# Side-chain replacements in a minibinder against a Luteibacter PemK/MazF toxin

The surface covered by the binder was made of short stretches of strand and the loops around them, where valines and a tryptophan lay among lysines, arginines and glutamates. It belonged to a type II toxin-antitoxin system PemK/MazF family toxin from Luteibacter. The 68-residue minibinder met it with its second and third helices and the loop between them. All structures and binding effects described here were computed with a model, not measured.

Target sequence: MGLRSRIRPGMVLVCEFPPQDQIRTGEMTKVRPVVVVNRRMSSRPGLVNVIPISMTPPRVLAPWHVAVPATAMPAGWREKPGTRWAKCDMVATVSIERLRASTRHSRVPVSFVTPETLCAIRTALGYLFEIV

Starting binder sequence: GLLERLRRMDEDEIVEFAIAVMVYFADDDDDYNDDVRETFRLFDAGDKEGLARHALDVYERRVRRHNQ

The two are predicted to dock like this:
Amino acid sequence: MGLRSRIRPGMVLVCEFPPQDQIRTGEMTKVRPVVVVNRRMSSRPGLVNVIPISMTPPRVLAPWHVAVPATAMPAGWREKPGTRWAKCDMVATVSIERLRASTRHSRVPVSFVTPETLCAIRTALGYLFEIV
Amino acid sequence: GLLERLRRMDEDEIVEFAIAVMVYFADDDDDYNDDVRETFRLFDAGDKEGLARHALDVYERRVRRHNQ
């Protein structure tokens, strides 16, 4: 896998979260797109922080919910029309080994959110962490 | 048929097809979790015949459910 050295903030990848029997209530357990939110951490280079992206609108909209266009999704995942939602309240630290590109070939297909969307996600995390 | 067409695709194309079917017909994100895990298991194993049959099964189940 060549993703380890190429992971960048704003990149959209598919994350295999742990199965149901290995998590506690409320933890993410599914396979789904995520957006990467940080650069490589020198203290923990095999780990990355990600935000899961969902087709399901939040039940109650909060400042940590960011609309993401379907066109930012990996191939296959963009086939249903409609807004996606980066649910920043579910930010998670994961092993890079849980991440994959879901599309063809010898090269990682590079799906990114726009710089504006990444900025909105970072602002949403600021609300979550009470620094704005 | 569809199985013969799936057998002629490369494995990445089969994965994209299966995921597109899952996502298109999904009620929500949770609807297809088991199917996508199985897709990746078969892809990682290099089991192309299993992957093609799995993709057909996903298609038939979801098209049948949609048409009911």
């Amino acid at each position: 896998m060549g993703l380890r050295s190429r992971i960048r903030p704003g990149m959209v990848l598919v994350c295999e979260f742990p199965p149901q029997d290995q998590i506690r209530t409320g933890e993410m357990t599914k396979v789904r797109p995520v957006v990467v939110v940080n650069r490589r951490m020198s203290s923990r280079p095999g780990l990355v922080n990600v935000i899961p992206i969902s087709m399901t609108p939040p039940r109650v909209l909060a400042p940590w919910h960011v609309a993401v266009p379907a066109t930012a999704m990996p191939a296959g995942w963009r086939e249903k029309p409609g807004t996606r939602w980066a649910k920043c309240d579910m930010v998670a630290t994961v092993s890079i080994e849980r991440l994959r590109a879901s599309t063809r070939h010898s090269r990682v297909p590079v799906s990114f959110v726009t710089p504006e969307t990444l900025c909105a996600i970072r602002t949403a995390l600021g609300y979550l962490f009470e620094i704005v | 048929g569809l199985l013969e067409r799936l057998r002629r695709m490369d494995e990445d194309e089969i994965v994209e097809f299966a995921i597109a079917v899952m996502v298109y017909f999904a009620d929500d994100d949770d609807d297809y979790n088991d199917d996508v895990r199985e897709t990746f298991r078969l892809f990682d194993a290099g089991d192309k015949e299993g992957l093609a049959r799995h993709a057909l099964d996903v298609y038939e189940r979801r098209v049948r459910r949609h048409n009911q």

Step 1. D44->A, in the binder's third helix, was predicted to diminish binding sharply relative to the starting design. The aspartate had formed a salt bridge with target R100, although it also lay near the like charge of target E16. With alanine, the binder could not be placed reliably, which suggested that the bridge mattered more than any relief from repulsion.

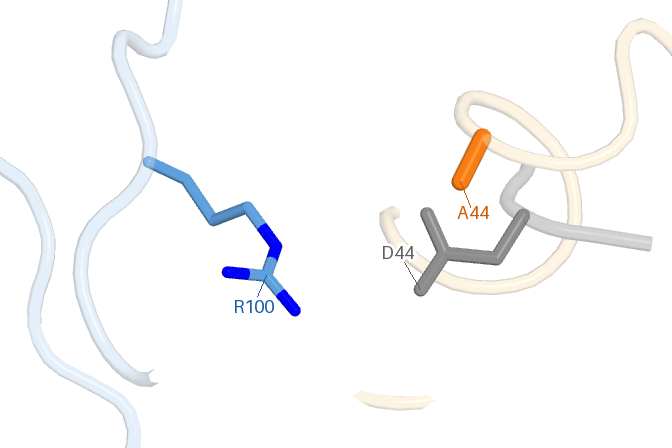
D44->A beside target R100, with the old side chain in gray, the new one in orange and the target in blue. These views use one predicted model apiece and draw its polar contacts as dashes; the text counts only contacts that most of the models share.

Step 2. R37->W, also in the third helix, diminished predicted binding. The arginine had hydrogen-bonded to the backbone of target F17 and T29 and rested against target V31. Tryptophan lay against target E16 and V31 but made neither bond, and the binder shifted. A rigid ring probably could not stand in for arginine's long reach and several hydrogen-bond donors.

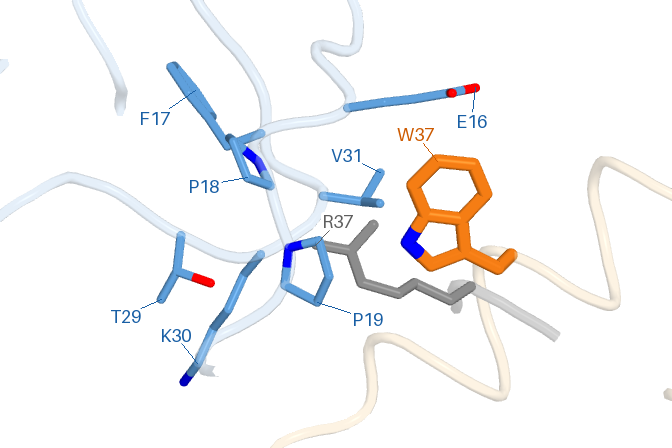
R37->W with target E16, F17, P18, P19, T29, K30 and V31.

Step 3. The replacement F40->I was predicted to diminish binding. From the third helix, the phenylalanine had reached target V14, E16, V31 and R100, whereas isoleucine reached only V31. Binder D29 also lost its packing against target M55. Both side chains are hydrophobic, so the size and flat shape of the ring seemed to be what suited this patch.

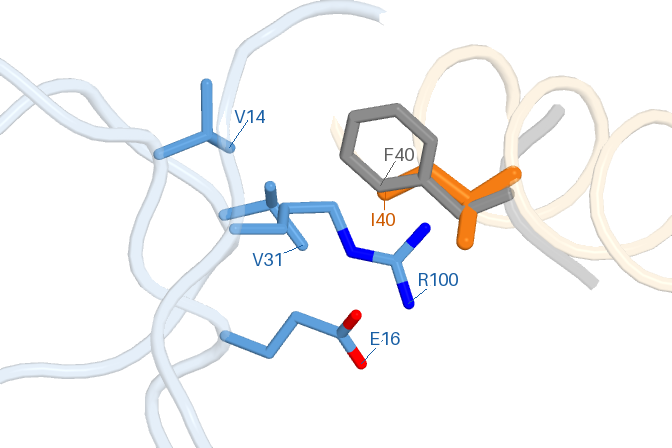
F40->I with target V14, E16, V31 and R100.

Step 4. D12->G, in the second helix, left predicted binding about the same. The aspartate had leaned on target R104, while glycine only grazed target T103 and H105. Elsewhere, binder Y24 gained contact with target E79 and binder Y32 a hydrogen bond to target W77, which may have offset the loss. The starting design remained the running best.

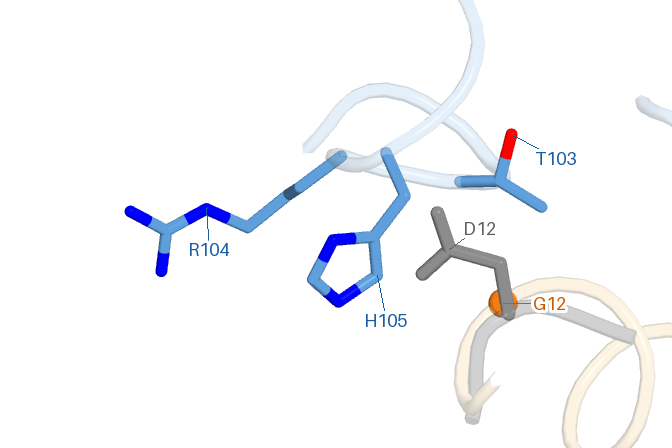
D12->G near target T103, R104 and H105.

Step 5. Reversing a charge in the binder's connecting loop with D30->K made little difference to predicted binding. The aspartate's salt bridges to target K30 and R32 disappeared, and the lysine found no lasting partner. The binder shifted, trading several contacts for others, including one between its V23 and target K80. These salt bridges appeared dispensable, but the replacement was not kept.

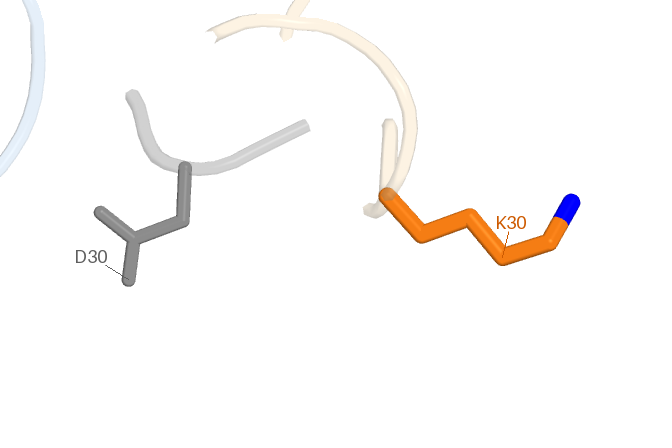
D30->K, with the old binder laid onto the new pose and no target residue close enough to draw.

Step 6. D12->T was predicted to diminish binding. Threonine settled against target T103 instead of R104, and binder F43 also gained contact with T103. Farther away, binder D29 lost its packing against target S54 and M55 and its hydrogen bond to the M55 backbone. The cost may have arisen there, though the local contacts did not explain why.

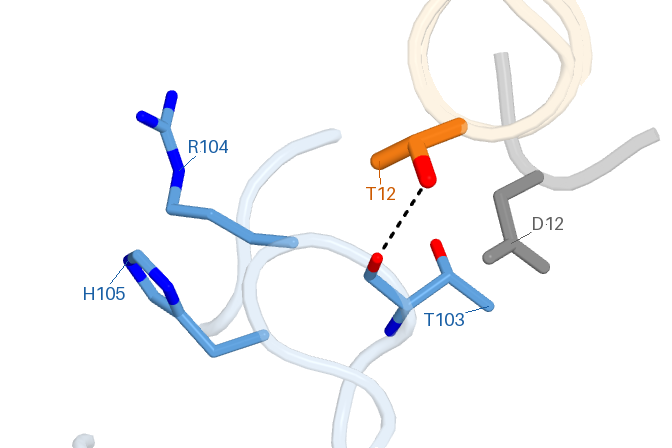
D12->T near target T103, R104 and H105.

Step 7. With D12->E, predicted binding was essentially unchanged. Glutamate kept the negative charge but merely brushed target T103, in place of the aspartate's contact with target R104. As with glycine, giving up that contact carried no evident cost.

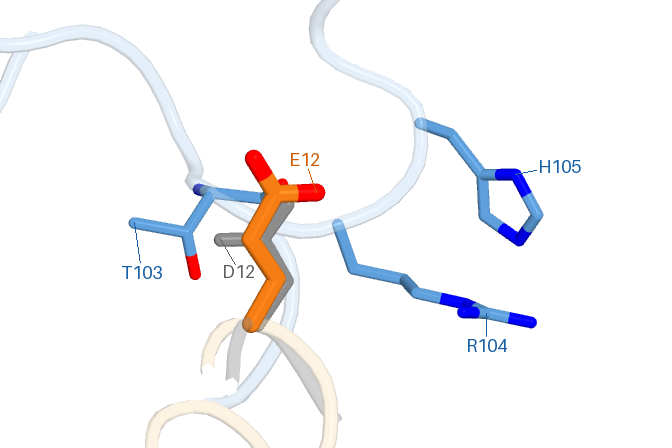
D12->E near target T103, R104 and H105.

Step 8. D10->E, in the loop before the binder's second helix, was predicted neither to boost nor to diminish binding. Neither acid held a steady contact with the target, so the extra length presumably had little to act on. Binder D12 lost its contact with target R104, again without apparent consequence.

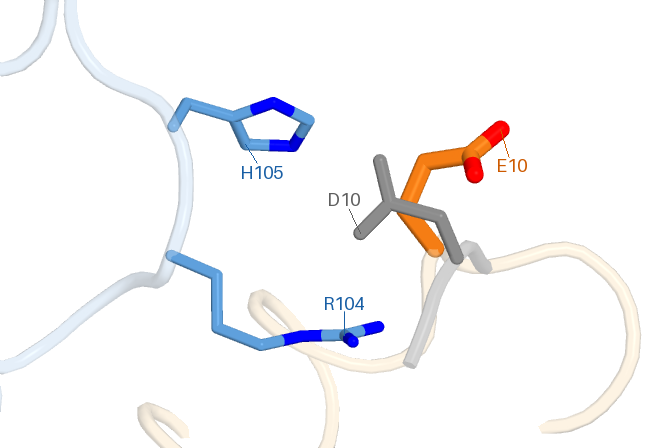
D10->E with target R104 and H105.

Step 9. V23->W, in the second helix, was predicted to diminish binding greatly. The valine had sat against target W77, and the variant yielded no trustworthy bound arrangement. A likely reading was that the much larger indole did not fit where the helix passed close to this target loop.

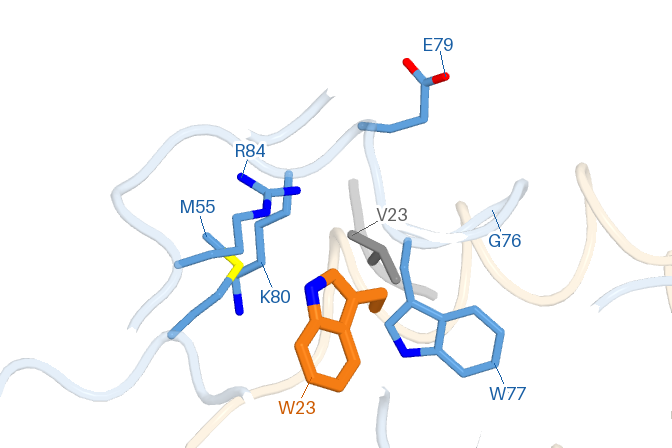
V23->W with target M55, G76, W77, E79, K80 and R84.

Step 10. E13->A had no appreciable effect on predicted binding. This second-helix glutamate had only skimmed target R104, and alanine made no persistent contact, consistent with a position at the margin of the interface. The starting design was still the running best.

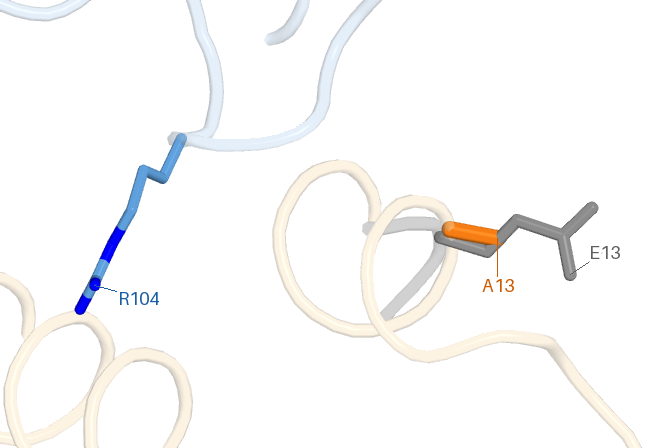
E13->A near target R104.

Step 11. E16->T, in the binder's second helix, was predicted to boost binding. Threonine kept the contact with target A75 but gave up a salt bridge to target R104. Binder V23 gained contact with target K80, the backbone hydrogen bond to K80 passed from binder A26 to Y24, and binder Y32 met target K30. Binder D12 and D29 lost their packing against target R104 and R32, respectively. The shorter, neutral side chain may have let the helix settle better beside the loop carrying target E79. This variant became the running best.

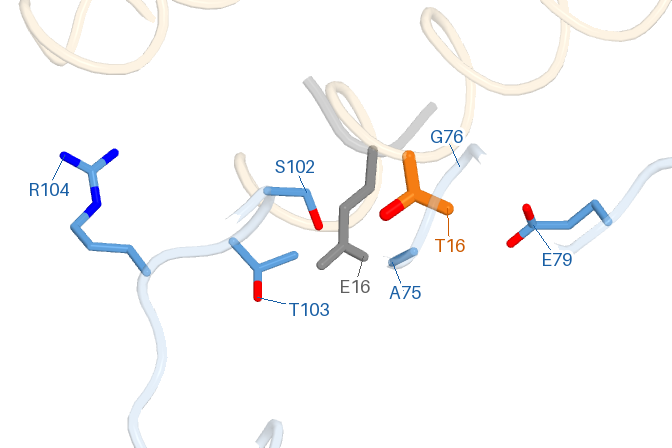
Binder E16->T with target A75, G76, E79, S102, T103 and R104.

Step 12. Made on the new running best, V36->Y strongly diminished predicted binding. In that design the third-helix valine touched target V31, while tyrosine also reached target V14, E16 and W77. Other contacts rearranged, with the loss of hydrogen bonds from binder D12 to the target R104 backbone and from the binder Y24 backbone to target K80. Although it touched more of the target, the bulky ring probably pushed the helices out of their preferred fit.

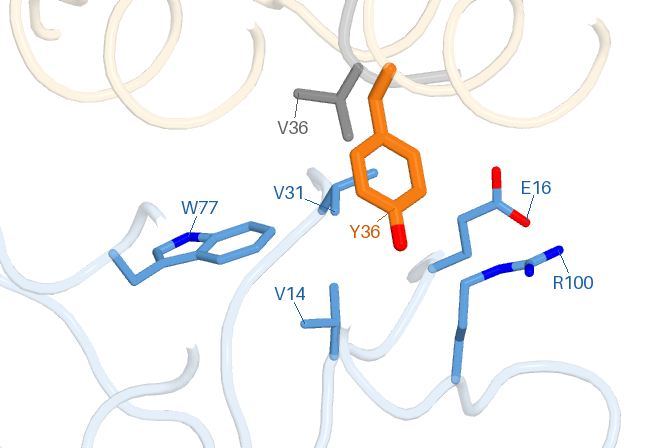
V36->Y with target V14, E16, V31, W77 and R100.

Step 13. D44->N was predicted to diminish binding severely. Asparagine is close to aspartate in size and can form hydrogen bonds, but it lacks the charge needed for the salt bridge to target R100. No dependable pose emerged, which pointed to charge as the important property here.

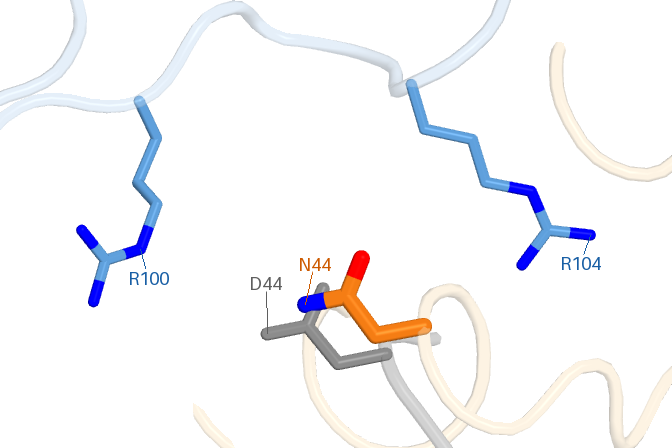
D44->N with target R100 and R104.

Step 14. Predicted binding was greatly diminished by D44->Y. A large, neutral ring replaced the acid that had paired with target R100, and the binder's placement became uncertain. Alanine, asparagine and tyrosine differ widely in shape, so the missing carboxylate was the simplest explanation for all three.

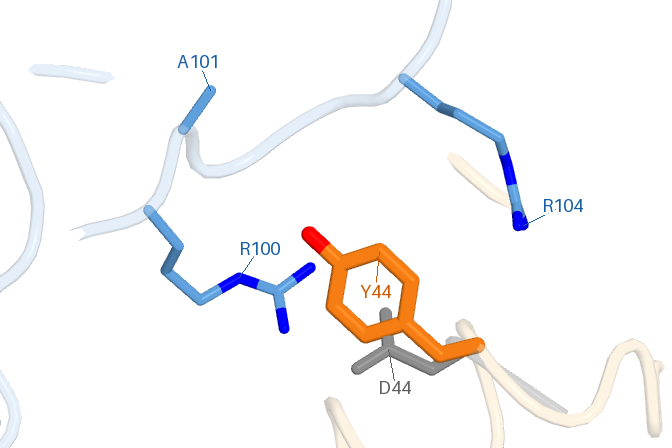
D44->Y, laid onto the earlier design's pose, with target R100, A101 and R104.

Step 15. The charge reversal R37->E was predicted to diminish binding by a wide margin. In the running best, the arginine formed a salt bridge with target E16, hydrogen-bonded to the target F17 backbone and touched target V31. The variant could not be positioned with confidence. Glutamate cannot donate that hydrogen bond, and it would probably have repelled target E16.

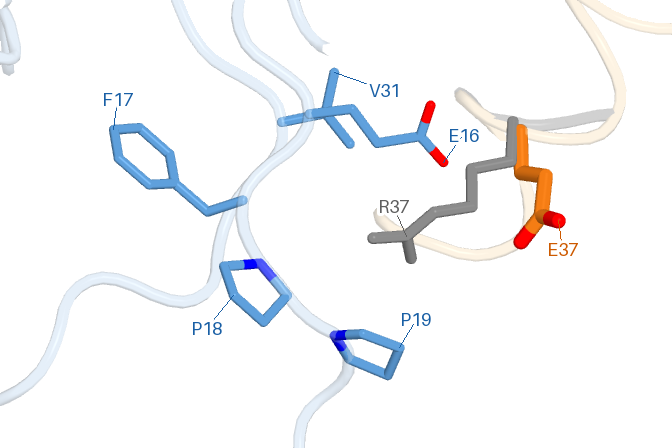
R37->E, laid onto the earlier design's pose, with target E16, F17, P18, P19 and V31.

Step 16. N33->D, early in the third helix, boosted predicted binding. Aspartate kept the contact with target K30 and the hydrogen bond to the target V31 backbone, but not the bond to the target T29 backbone. Along the same helix, binder V36 gained contact with target W77, binder R37 with target P19, and binder F40 with target V14. A negative charge near target K30 may have helped seat the helix, although no salt bridge appeared. The replacement joined E16->T in the running best.

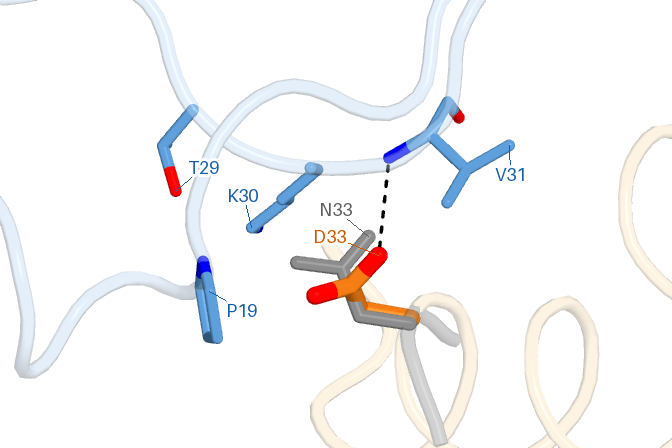
N33->D with target P19, T29, K30 and V31.

Step 17. F43->Y, in the third helix, left predicted binding about level with the running best. Both rings lay against target T103 and R104. Tyrosine added hydrogen bonds with R104, while binder D12 lost its own bond to that residue's backbone. The gain and loss may have cancelled, and phenylalanine was retained.

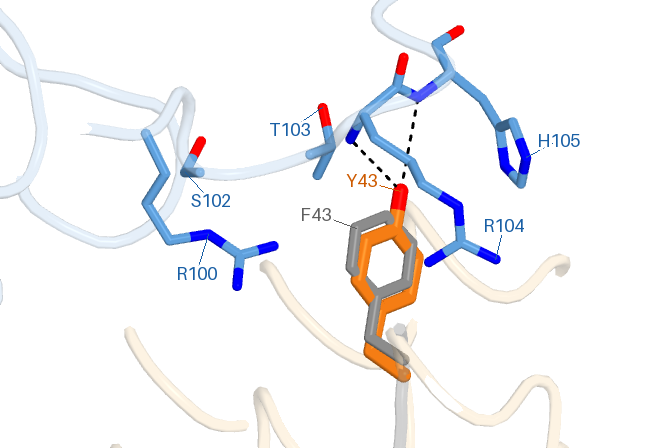
F43->Y with target R100, S102, T103, R104 and H105.

Step 18. Removing a hydroxyl from the third helix with Y32->F was predicted to diminish binding. The tyrosine had rested on target K30 and hydrogen-bonded to target W77 and the target V31 backbone. Phenylalanine made only glancing contact with V31 and W77, and a new salt bridge between binder D27 and target K80 did not make up the difference. The hydroxyl seemed to anchor the ring.

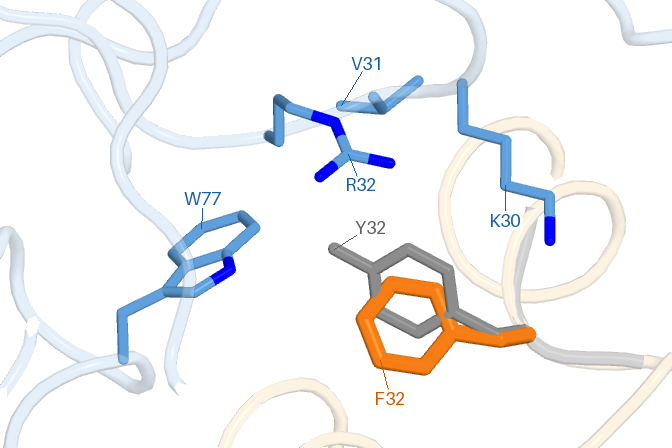
Y32->F with target K30, V31, R32 and W77.

The best design overall was that of step 16, carrying E16->T + N33->D. Together, these replacements were predicted to boost binding greatly over the start, and the interface was modelled with confidence.

Final binder sequence: GLLERLRRMDEDEIVTFAIAVMVYFADDDDDYDDDVRETFRLFDAGDKEGLARHALDVYERRVRRHNQ

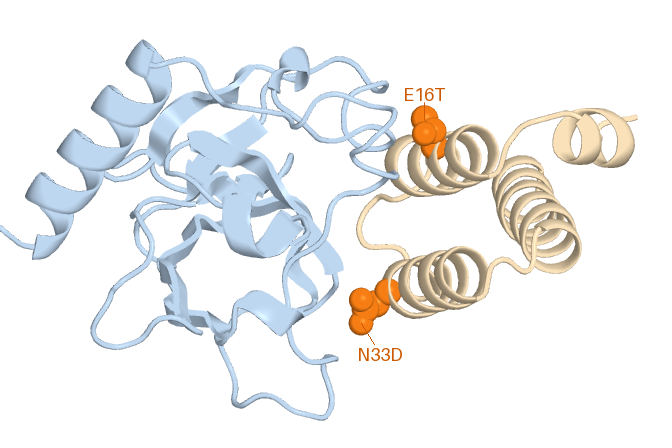
The whole final complex, with the target in pale blue, the binder in pale orange and the side chains from E16->T + N33->D as orange spheres.

For a binder to this target, the predictions favored a third helix with an acid at position 44 to pair with target R100, and arginine at 37 to reach the target F17 backbone. They also favored phenylalanine at binder position 40 against target V14, W77 and R100, tyrosine at 32 for its hydrogen bonds, and aspartate at 33 beside target K30. Compact side chains fared better at binder positions 23 and 36, where valines met target W77, and at 16, where threonine met target A75.

The predictions disfavored neutralizing binder D44, putting large aromatics at 23 or 36, exchanging R37 for tryptophan or glutamate, and removing the ring of F40 or the hydroxyl of Y32. Binder positions 10, 13, 30 and 43 tolerated the single replacement tried at each, while position 12 accepted glycine or glutamate but fared worse with threonine.